# Reviewing a minibinder against TrmB

The site on TrmB, a sugar-specific transcriptional regulator from Halobacteria, poses a problem of mixed chemistry. Prolines and leucines lie among hydroxyls, backbone polar groups and charges of both signs, so a binder has to cover nonpolar surface while compensating any polar group it takes out of water.

Target sequence: MDEETRAVLEEMPPSAKLVYKTLEYEGPLTQGELATESLLPSRTVRYALTTLTEEGVIEERLHIQDARKRLYSLSSEEHATADSDIAVDEPS

The starting binder has 66 residues and meets the site with two helices.

Starting sequence: SNPFSFAADAKEVRRSKRMTARYIKRTERLLANGEEGLSEEVRAALRARLKKLKRTYRLYEEVLSS

Predicted starting complex, target first:
Amino acid sequence: MDEETRAVLEEMPPSAKLVYKTLEYEGPLTQGELATESLLPSRTVRYALTTLTEEGVIEERLHIQDARKRLYSLSSEEHATADSDIAVDEPS
Amino acid sequence: SNPFSFAADAKEVRRSKRMTARYIKRTERLLANGEEGLSEEVRAALRARLKKLKRTYRLYEEVLSS
């Protein structure tokens, strides 16, 4: 996490920090998946996502299977990998 | 007014942390006791869920400390 992102997050409520960190560990997720993973009410997740997106620390895209849904991911982690299931290179 | 004042927000996160602690204990009991006779697929899913729950629990602690 770079210095600019850290500074932005420090001013945010705990739920927004939690949503950001959940995306950091789990990769791209919908609002519903974030609510499930974080055990936060949907309205809390939605507000956090709006705030994080407005600050530019996460990105939203249309969901491939349902254009009414949004898929959220970290701005910086999306550059490295969109799928956290792909492990780093390990010795065979 | 803002439905997400820091105090109200922290209260919701503390509630989520409490729920997660309960899920952790339940999952640990299921795996430790071996009473379930569960398939290997179910056991693997429980271990994966437990790992995620413990990570999430640490995140709650981290974001609640200021």
């Amino acid at each position: 996490m770079d210095e600019e992102t850290r500074a932005v997050l420090e001013e945010m409520p705990p739920s927004a920090k939690l949503v950001y960190k959940t995306l950091e560990y789990e990769g791209p997720l919908t609002q519903g998946e974030l609510a499930t993973e974080s055990l936060l009410p949907s309205r809390t997740v939605r507000y956090a996502l709006t705030t994080l997106t407005e600050e530019g620390v996460i990105e939203e895209r249309l969901h491939i299977q349902d254009a009414r849904k949004r898929l959220y991911s970290l701005s910086s982690e999306e550059h490295a990998t969109a799928d956290s299931d792909i492990a780093v290179d390990e010795p065979s | 007014s803002n439905p997400f004042s820091f105090a109200a927000d922290a209260k919701e996160v503390r509630r989520s942390k409490r729920m997660t602690a309960r899920y952790i204990k339940r999952t640990e009991r299921l795996l430790a006791n071996g009473e379930e006779g569960l398939s290997e697929e179910v056991r693997a899913a429980l271990r994966a869920r437990l790992k995620k729950l413990k990570r999430t629990y640490r995140l709650y602690e981290e974001v609640l400390s200021s």

Every structure and every change in binding described here is computed, with nothing measured.

## 1. F6Y, D9A, E35A, R55E

Following F6Y, D9A, E35A and R55E, the binder is predicted to bind far more weakly than the starting design. Originally, binder Phe6 rests on target Met12 and Pro13, Asp9 hydrogen-bonds to target Ser15, and Arg55 pairs with target Glu26, while loop residue Glu35 has no steady partner. The mutant cannot be placed reliably, so its contacts cannot apportion blame. The start remains the running best.

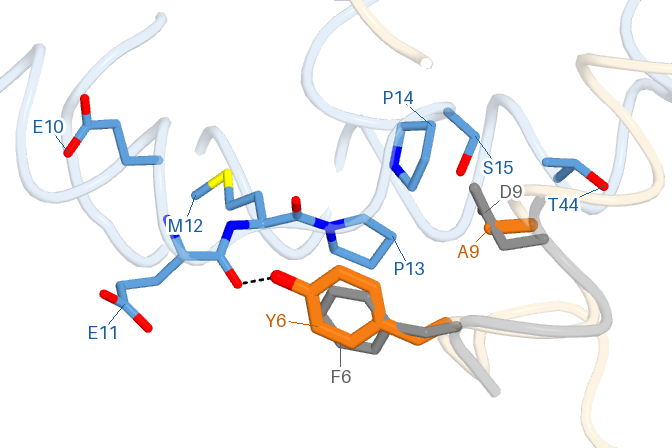
F6Y and D9A near target Met12, Pro13 and Ser15, with old side chains gray, new ones orange and target residues blue. The close-ups each come from a single predicted structure, whose polar contacts are dashed; the text counts only contacts that most of the models share.

## 2. Y23W, K52H, R55L, L59W

The predicted outcome of Y23W, K52H, R55L and L59W is a loss of binding. Binder helix 2 gives up its salt bridges to target Glu26 and Glu37, although His52 hydrogen-bonds to the former. Trp23 leaves target Leu39, while Trp59 adds target Thr22. Lost charge pairing may outweigh the added packing, and the mutant is dropped.

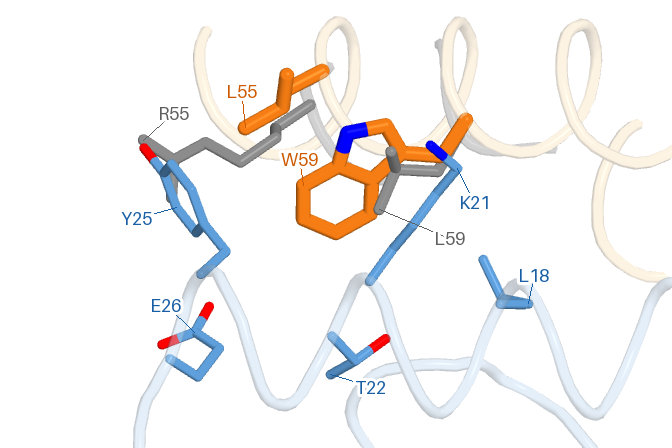
L59W and R55L beside target Thr22, Tyr25 and Glu26.

## 3. E12D, M19V, Y23F, V63L

For the E12D, M19V, Y23F and V63L mutant, predicted binding deteriorates sharply. Binder Asp12, Val19 and Phe23 keep their predecessors' contacts. Leu63 loses target Lys21, as does the salt bridge from binder Glu62. The longer leucine may disturb this end of helix 2, but the contacts hardly explain so large a loss. Nothing is kept.

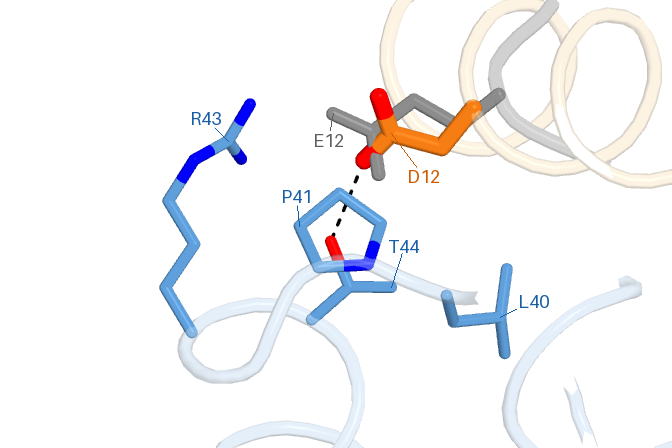
E12D beside target Pro41, Arg43 and Thr44.

## 4. T20V

The T20V mutant is assessed here, and its modelled binding is stronger than that of the running best. Exchanging a hydroxyl for a methyl on helix 1 turns a glancing contact with target Leu39 into packing, plausibly because the leucine prefers a nonpolar neighbour. Binder Tyr60 also gains target Leu40, although Glu12 loses target Pro41 and Arg43, and binder Ser16 loses a hydrogen bond. T20V is carried forward.

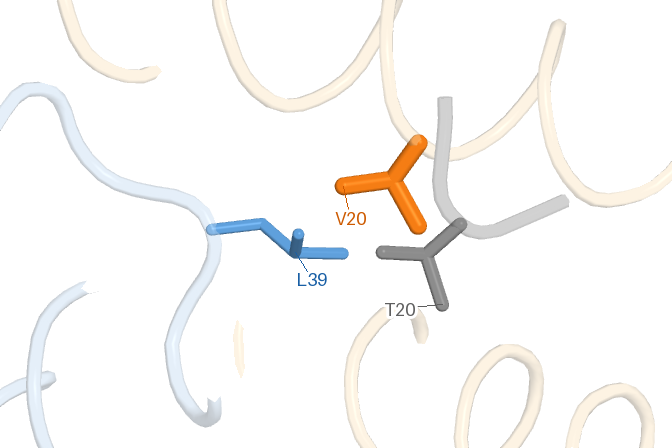
T20V beside target Leu39.

## 5. P3A, D9S, A10M, V20T

If the binder takes P3A, D9S, A10M and V20T, it is expected to bind much less strongly. Ser9 keeps the hydrogen bonds to target Ser15 but lacks aspartate's charge and its packing against target Pro13. Ala3 releases target Tyr47, and Thr20 reverses the previous substitution. Met10 gains target Pro14, apparently too little compensation, and the running best stands.

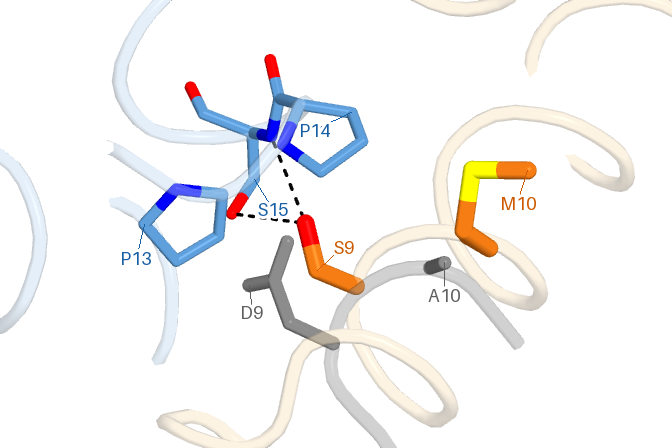
D9S and A10M beside target Pro13, Pro14 and Ser15.

## 6. S1A, F6Y, D9Q, E12A

S1A, F6Y, D9Q and E12A leave the predicted hold on the target far looser. Binder Gln9 still bonds to the side chain of target Ser15 but misses its backbone, and Ala12 cannot hydrogen-bond to target Thr44. Tyr6 adds target Pro14, while position 1 stays unengaged. The polar losses are a plausible cause, though packing on target Leu39 and Leu40 also thins. The set is discarded.

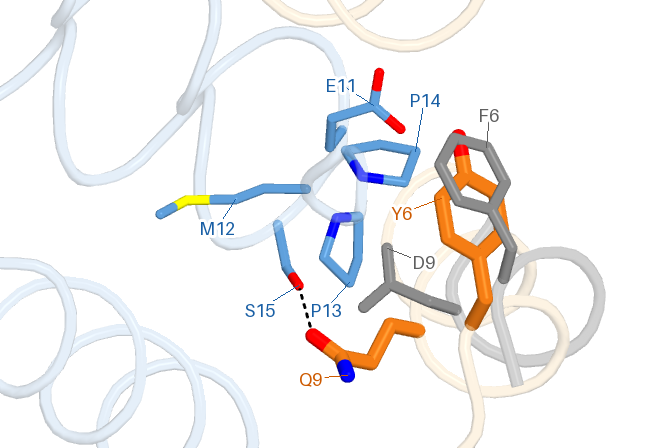
F6Y and D9Q along target Met12 through Ser15.

## 7. D9A

Following D9A alone, the binder is predicted to bind far more weakly. No dependable bound arrangement emerges, and Asp9 stays. In the running best, it lies against target Pro13 and bonds to both backbone and side chain of target Ser15, at the start of a helix. A carboxylate suits the free amide groups at such a helix end, which probably explains why a methyl cannot replace it.

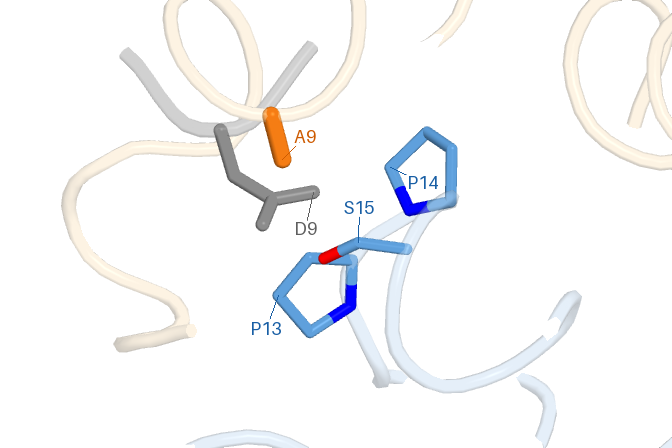
D9A beside target Pro13, Pro14 and Ser15.

## 8. Y23F, K52A, L53E, T56L

The computed outcome of Y23F, K52A, L53E and T56L is a loss of binding. Target Glu37 loses both its salt bridge from binder Lys52 and its backbone hydrogen bond from Thr56. Leu56 now lies against target Ser38 and Leu39, and Phe23 stays on that leucine, but binder Val20 and Glu53 are off it. Leu56 may be crowding this patch. None is retained.

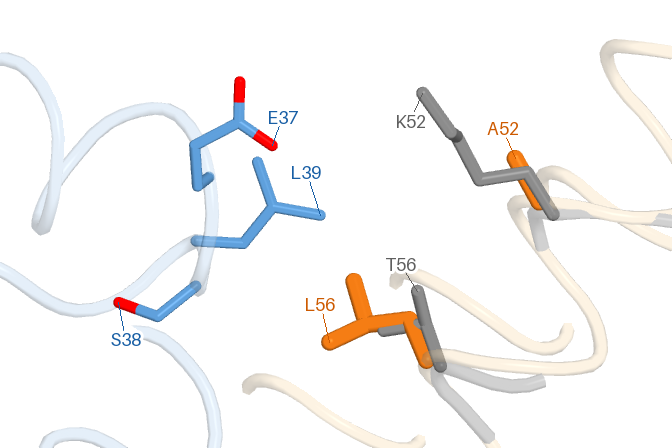
T56L and K52A near target Glu37, Ser38 and Leu39, with the old binder overlaid on the new pose.

## 9. F4M, F6Y, T56S, Y60H

For the F4M, F6Y, T56S and Y60H mutant, predicted binding improves. Binder Ser56 and His60 preserve the hydrogen bonds to the backbone of target Glu37 and Ser38, and His60 trades packing on target Leu40 for Ser38. Tyr6 shifts from target Met12 to Pro14, and Met4 grazes target Thr44. Smaller polar side chains may seat helix 2 better, but no substitution is isolated. All four are carried forward.

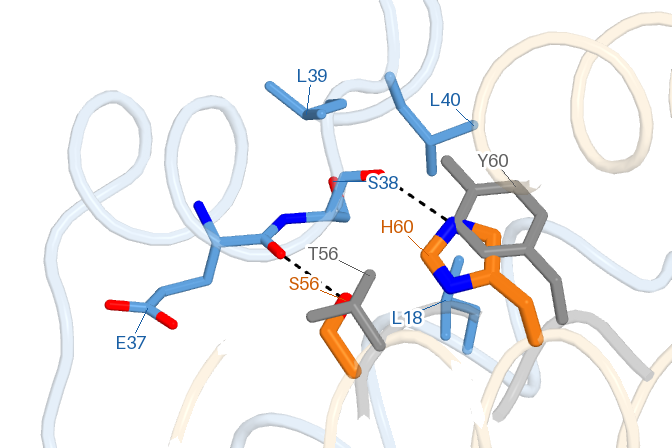
Y60H and T56S near target Leu18, Glu37 and Ser38.

## 10. Y6R, Y23L, R55E, L59R

The mutant assessed here carries Y6R, Y23L, R55E and L59R, and its modelled binding is weaker than that of the running best. Binder Glu55 abandons target Tyr25 and Glu26, perhaps through charge repulsion, although Arg59 takes over the salt bridge. Leu23 only brushes target Leu39, and Arg6 exchanges target Pro14 for a backbone bond to target Glu11. The new polar contacts seem not to repay the lost packing, and the mutant is dropped.

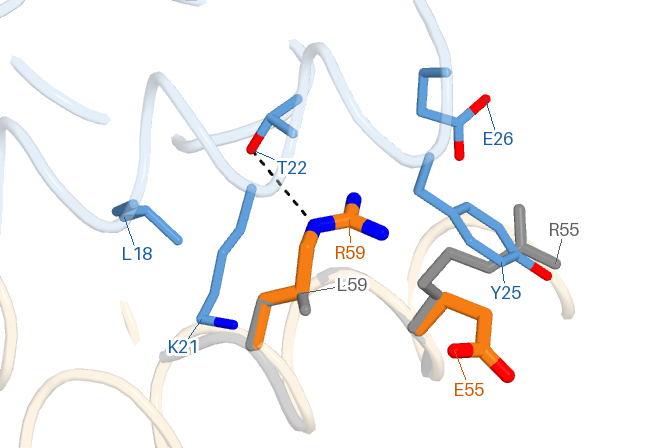
L59R and R55E beside target Lys21, Tyr25 and Glu26.

## 11. D9A

If the current running best takes D9A, it is expected to bind less strongly. This time the complex holds together in the model, with binder Ala9 skimming target Pro13, Pro14 and Ser15 and forming no hydrogen bonds. The penalty is milder than in mutant 7, possibly because the remaining interface now compensates better. Asp9 is retained.

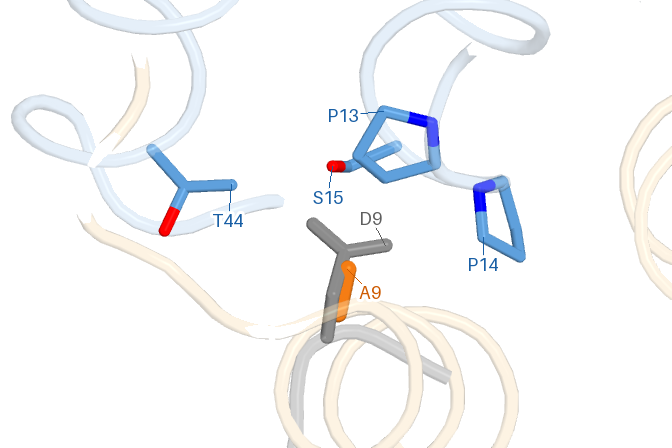
D9A near target Pro13, Ser15 and Thr44.

## 12. A10L, E12A, K25R, R55M

A10L, E12A, K25R and R55M leave the predicted hold about as it was. Binder Ala12 loses the hydrogen bond to target Thr44, and Met55 lies against target Tyr25 and Glu26 without a salt bridge. Leu10 gains packing on target Pro14, while Arg25 stays out of contact. Added nonpolar contact may offset the polar losses. The running best is unchanged.

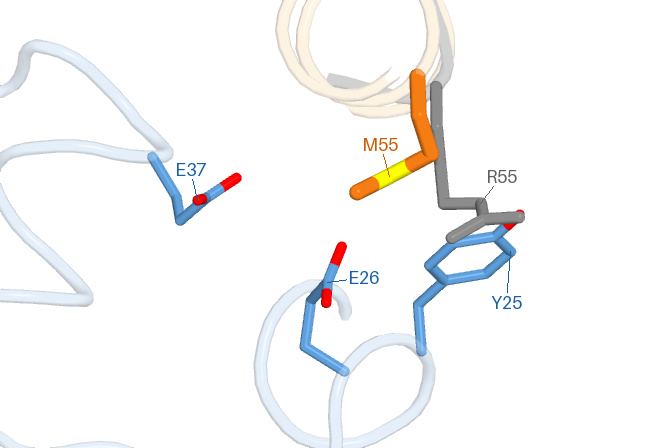
R55M beside target Tyr25 and Glu26.

## 13. K52R

Following K52R, the binder is predicted to bind about as strongly as before. Arginine keeps the salt bridge to target Glu37 and additionally leans on target Glu26. Either cation appears adequate beside these acids, and binder Lys52 stays.

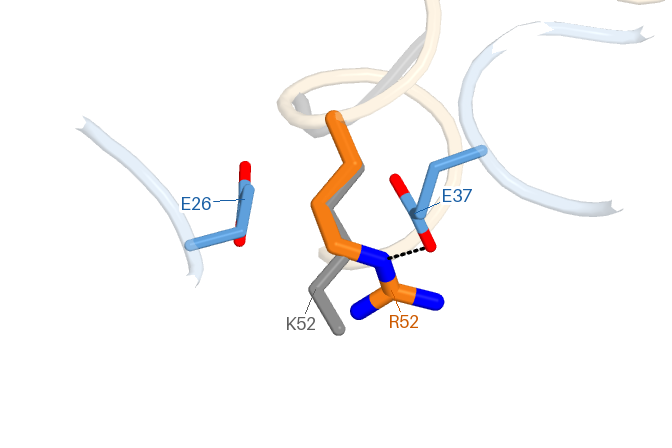
K52R beside target Glu26 and Glu37.

## 14. V20A

The computed outcome of V20A is no real change in binding. Binder Ala20 scarcely reaches target Leu39, so valine's packing seems dispensable in this background. The benefit in mutant 4 may therefore owe more to removing threonine's hydroxyl than to filling space. Val20 stays.

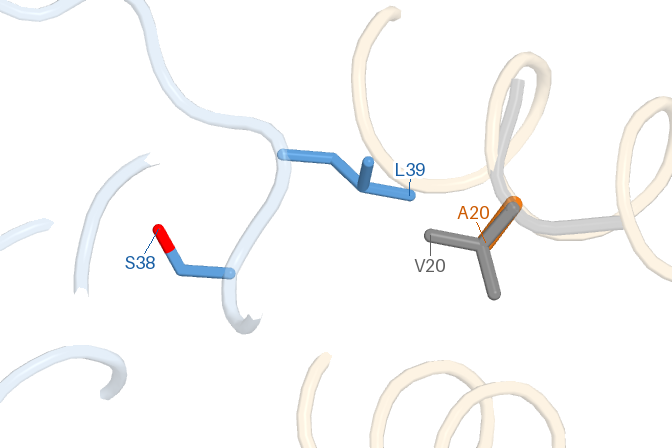
V20A beside target Ser38 and Leu39.

## 15. V20F

For the V20F mutant, predicted binding persists essentially unchanged. The ring covers target Ser38 as well as Leu39, and binder Asn2, Ser16 and Met19 gain contacts. However, binder Ser56 loses its bond to target Glu37, and Glu12 and His60 lose some packing. Position 20 seems to tolerate nonpolar side chains of very different sizes, and valine remains.

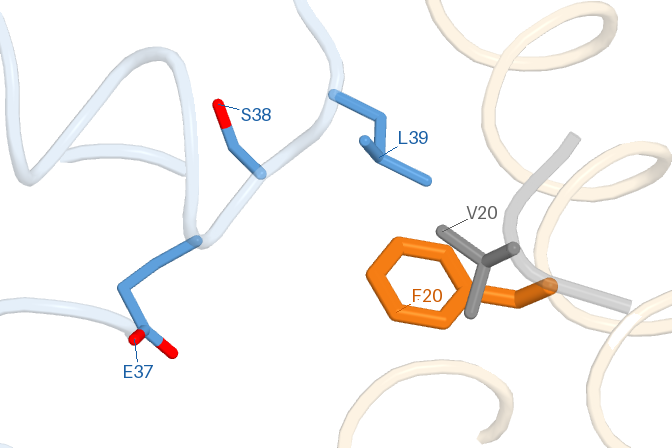
V20F beside target Glu37, Ser38 and Leu39.

## 16. Y6W, D9H, A10W, S16F

Here Y6W, D9H, A10W and S16F are assessed, and modelled binding is far weaker than that of the running best. These helix 1 positions previously faced target Pro13, Pro14, Ser15 and Leu39. With no trustworthy placement for the mutant, crowding by the rings and loss of the Asp9 carboxylate are only likely explanations. The set is discarded.

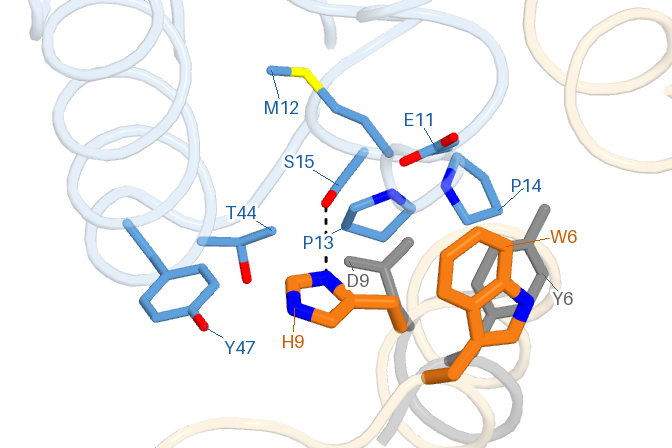
D9H and Y6W near target Pro13, Pro14 and Ser15.

## 17. N2Y, M19F, K52S, V63A

If the binder takes N2Y, M19F, K52S and V63A, it is expected to bind about as strongly. Ser52 forfeits the salt bridge to target Glu37, and Ala63 loses target Pro14 and Lys21. Binder Tyr2 and Phe19 make little or no contact. Compensation may come from binder Leu64 reaching target Pro14 and Ser16 bonding to the backbone of target Ser38 and Leu39. None is carried forward.

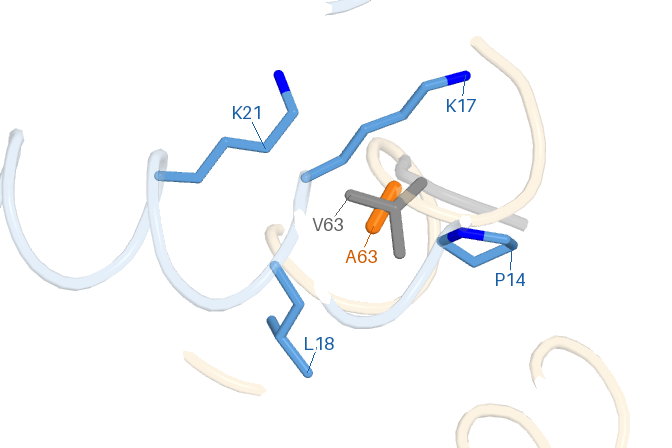
V63A among target Pro14, Lys17, Leu18 and Lys21.

## The resulting design

The overall best is mutant 9, which carries F4M, F6Y, T20V, T56S and Y60H. It is predicted to bind far better than the start, with a confidently modelled interface.

Final sequence: SNPMSYAADAKEVRRSKRMVARYIKRTERLLANGEEGLSEEVRAALRARLKKLKRSYRLHEEVLSS

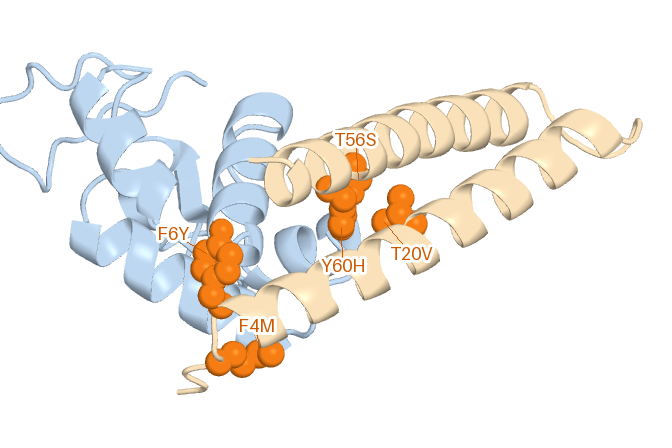
The final complex, with the target pale blue, the binder pale orange and side chains that differ from the start as orange spheres.

## What this target wants

The predictions most clearly favor aspartate at binder position 9, bonded to target Ser15, with Tyr6 and Val13 covering the adjacent target prolines. Around target Leu39, they favor a nonpolar residue at position 20, where size matters little, alongside binder Tyr23.

On helix 2, the favored design offers hydrogen bonds from Ser56 and His60 to the backbone of target Glu37 and Ser38, though these residues arrive only as part of a group. Binder Leu59 and Val63 cover the target helix around Lys21, while Lys52, Arg55 and Glu62 supply complementary charges. The salt bridge from either 52 or 55 can be lost without predicted cost when other substitutions accompany it.

Above all, the predictions argue against replacing Asp9. Threonine at 20 is also disfavored. On the weaker evidence of combined substitutions, so are glutamate at 55, leucine at 56 or 63, and several bulky rings together on helix 1.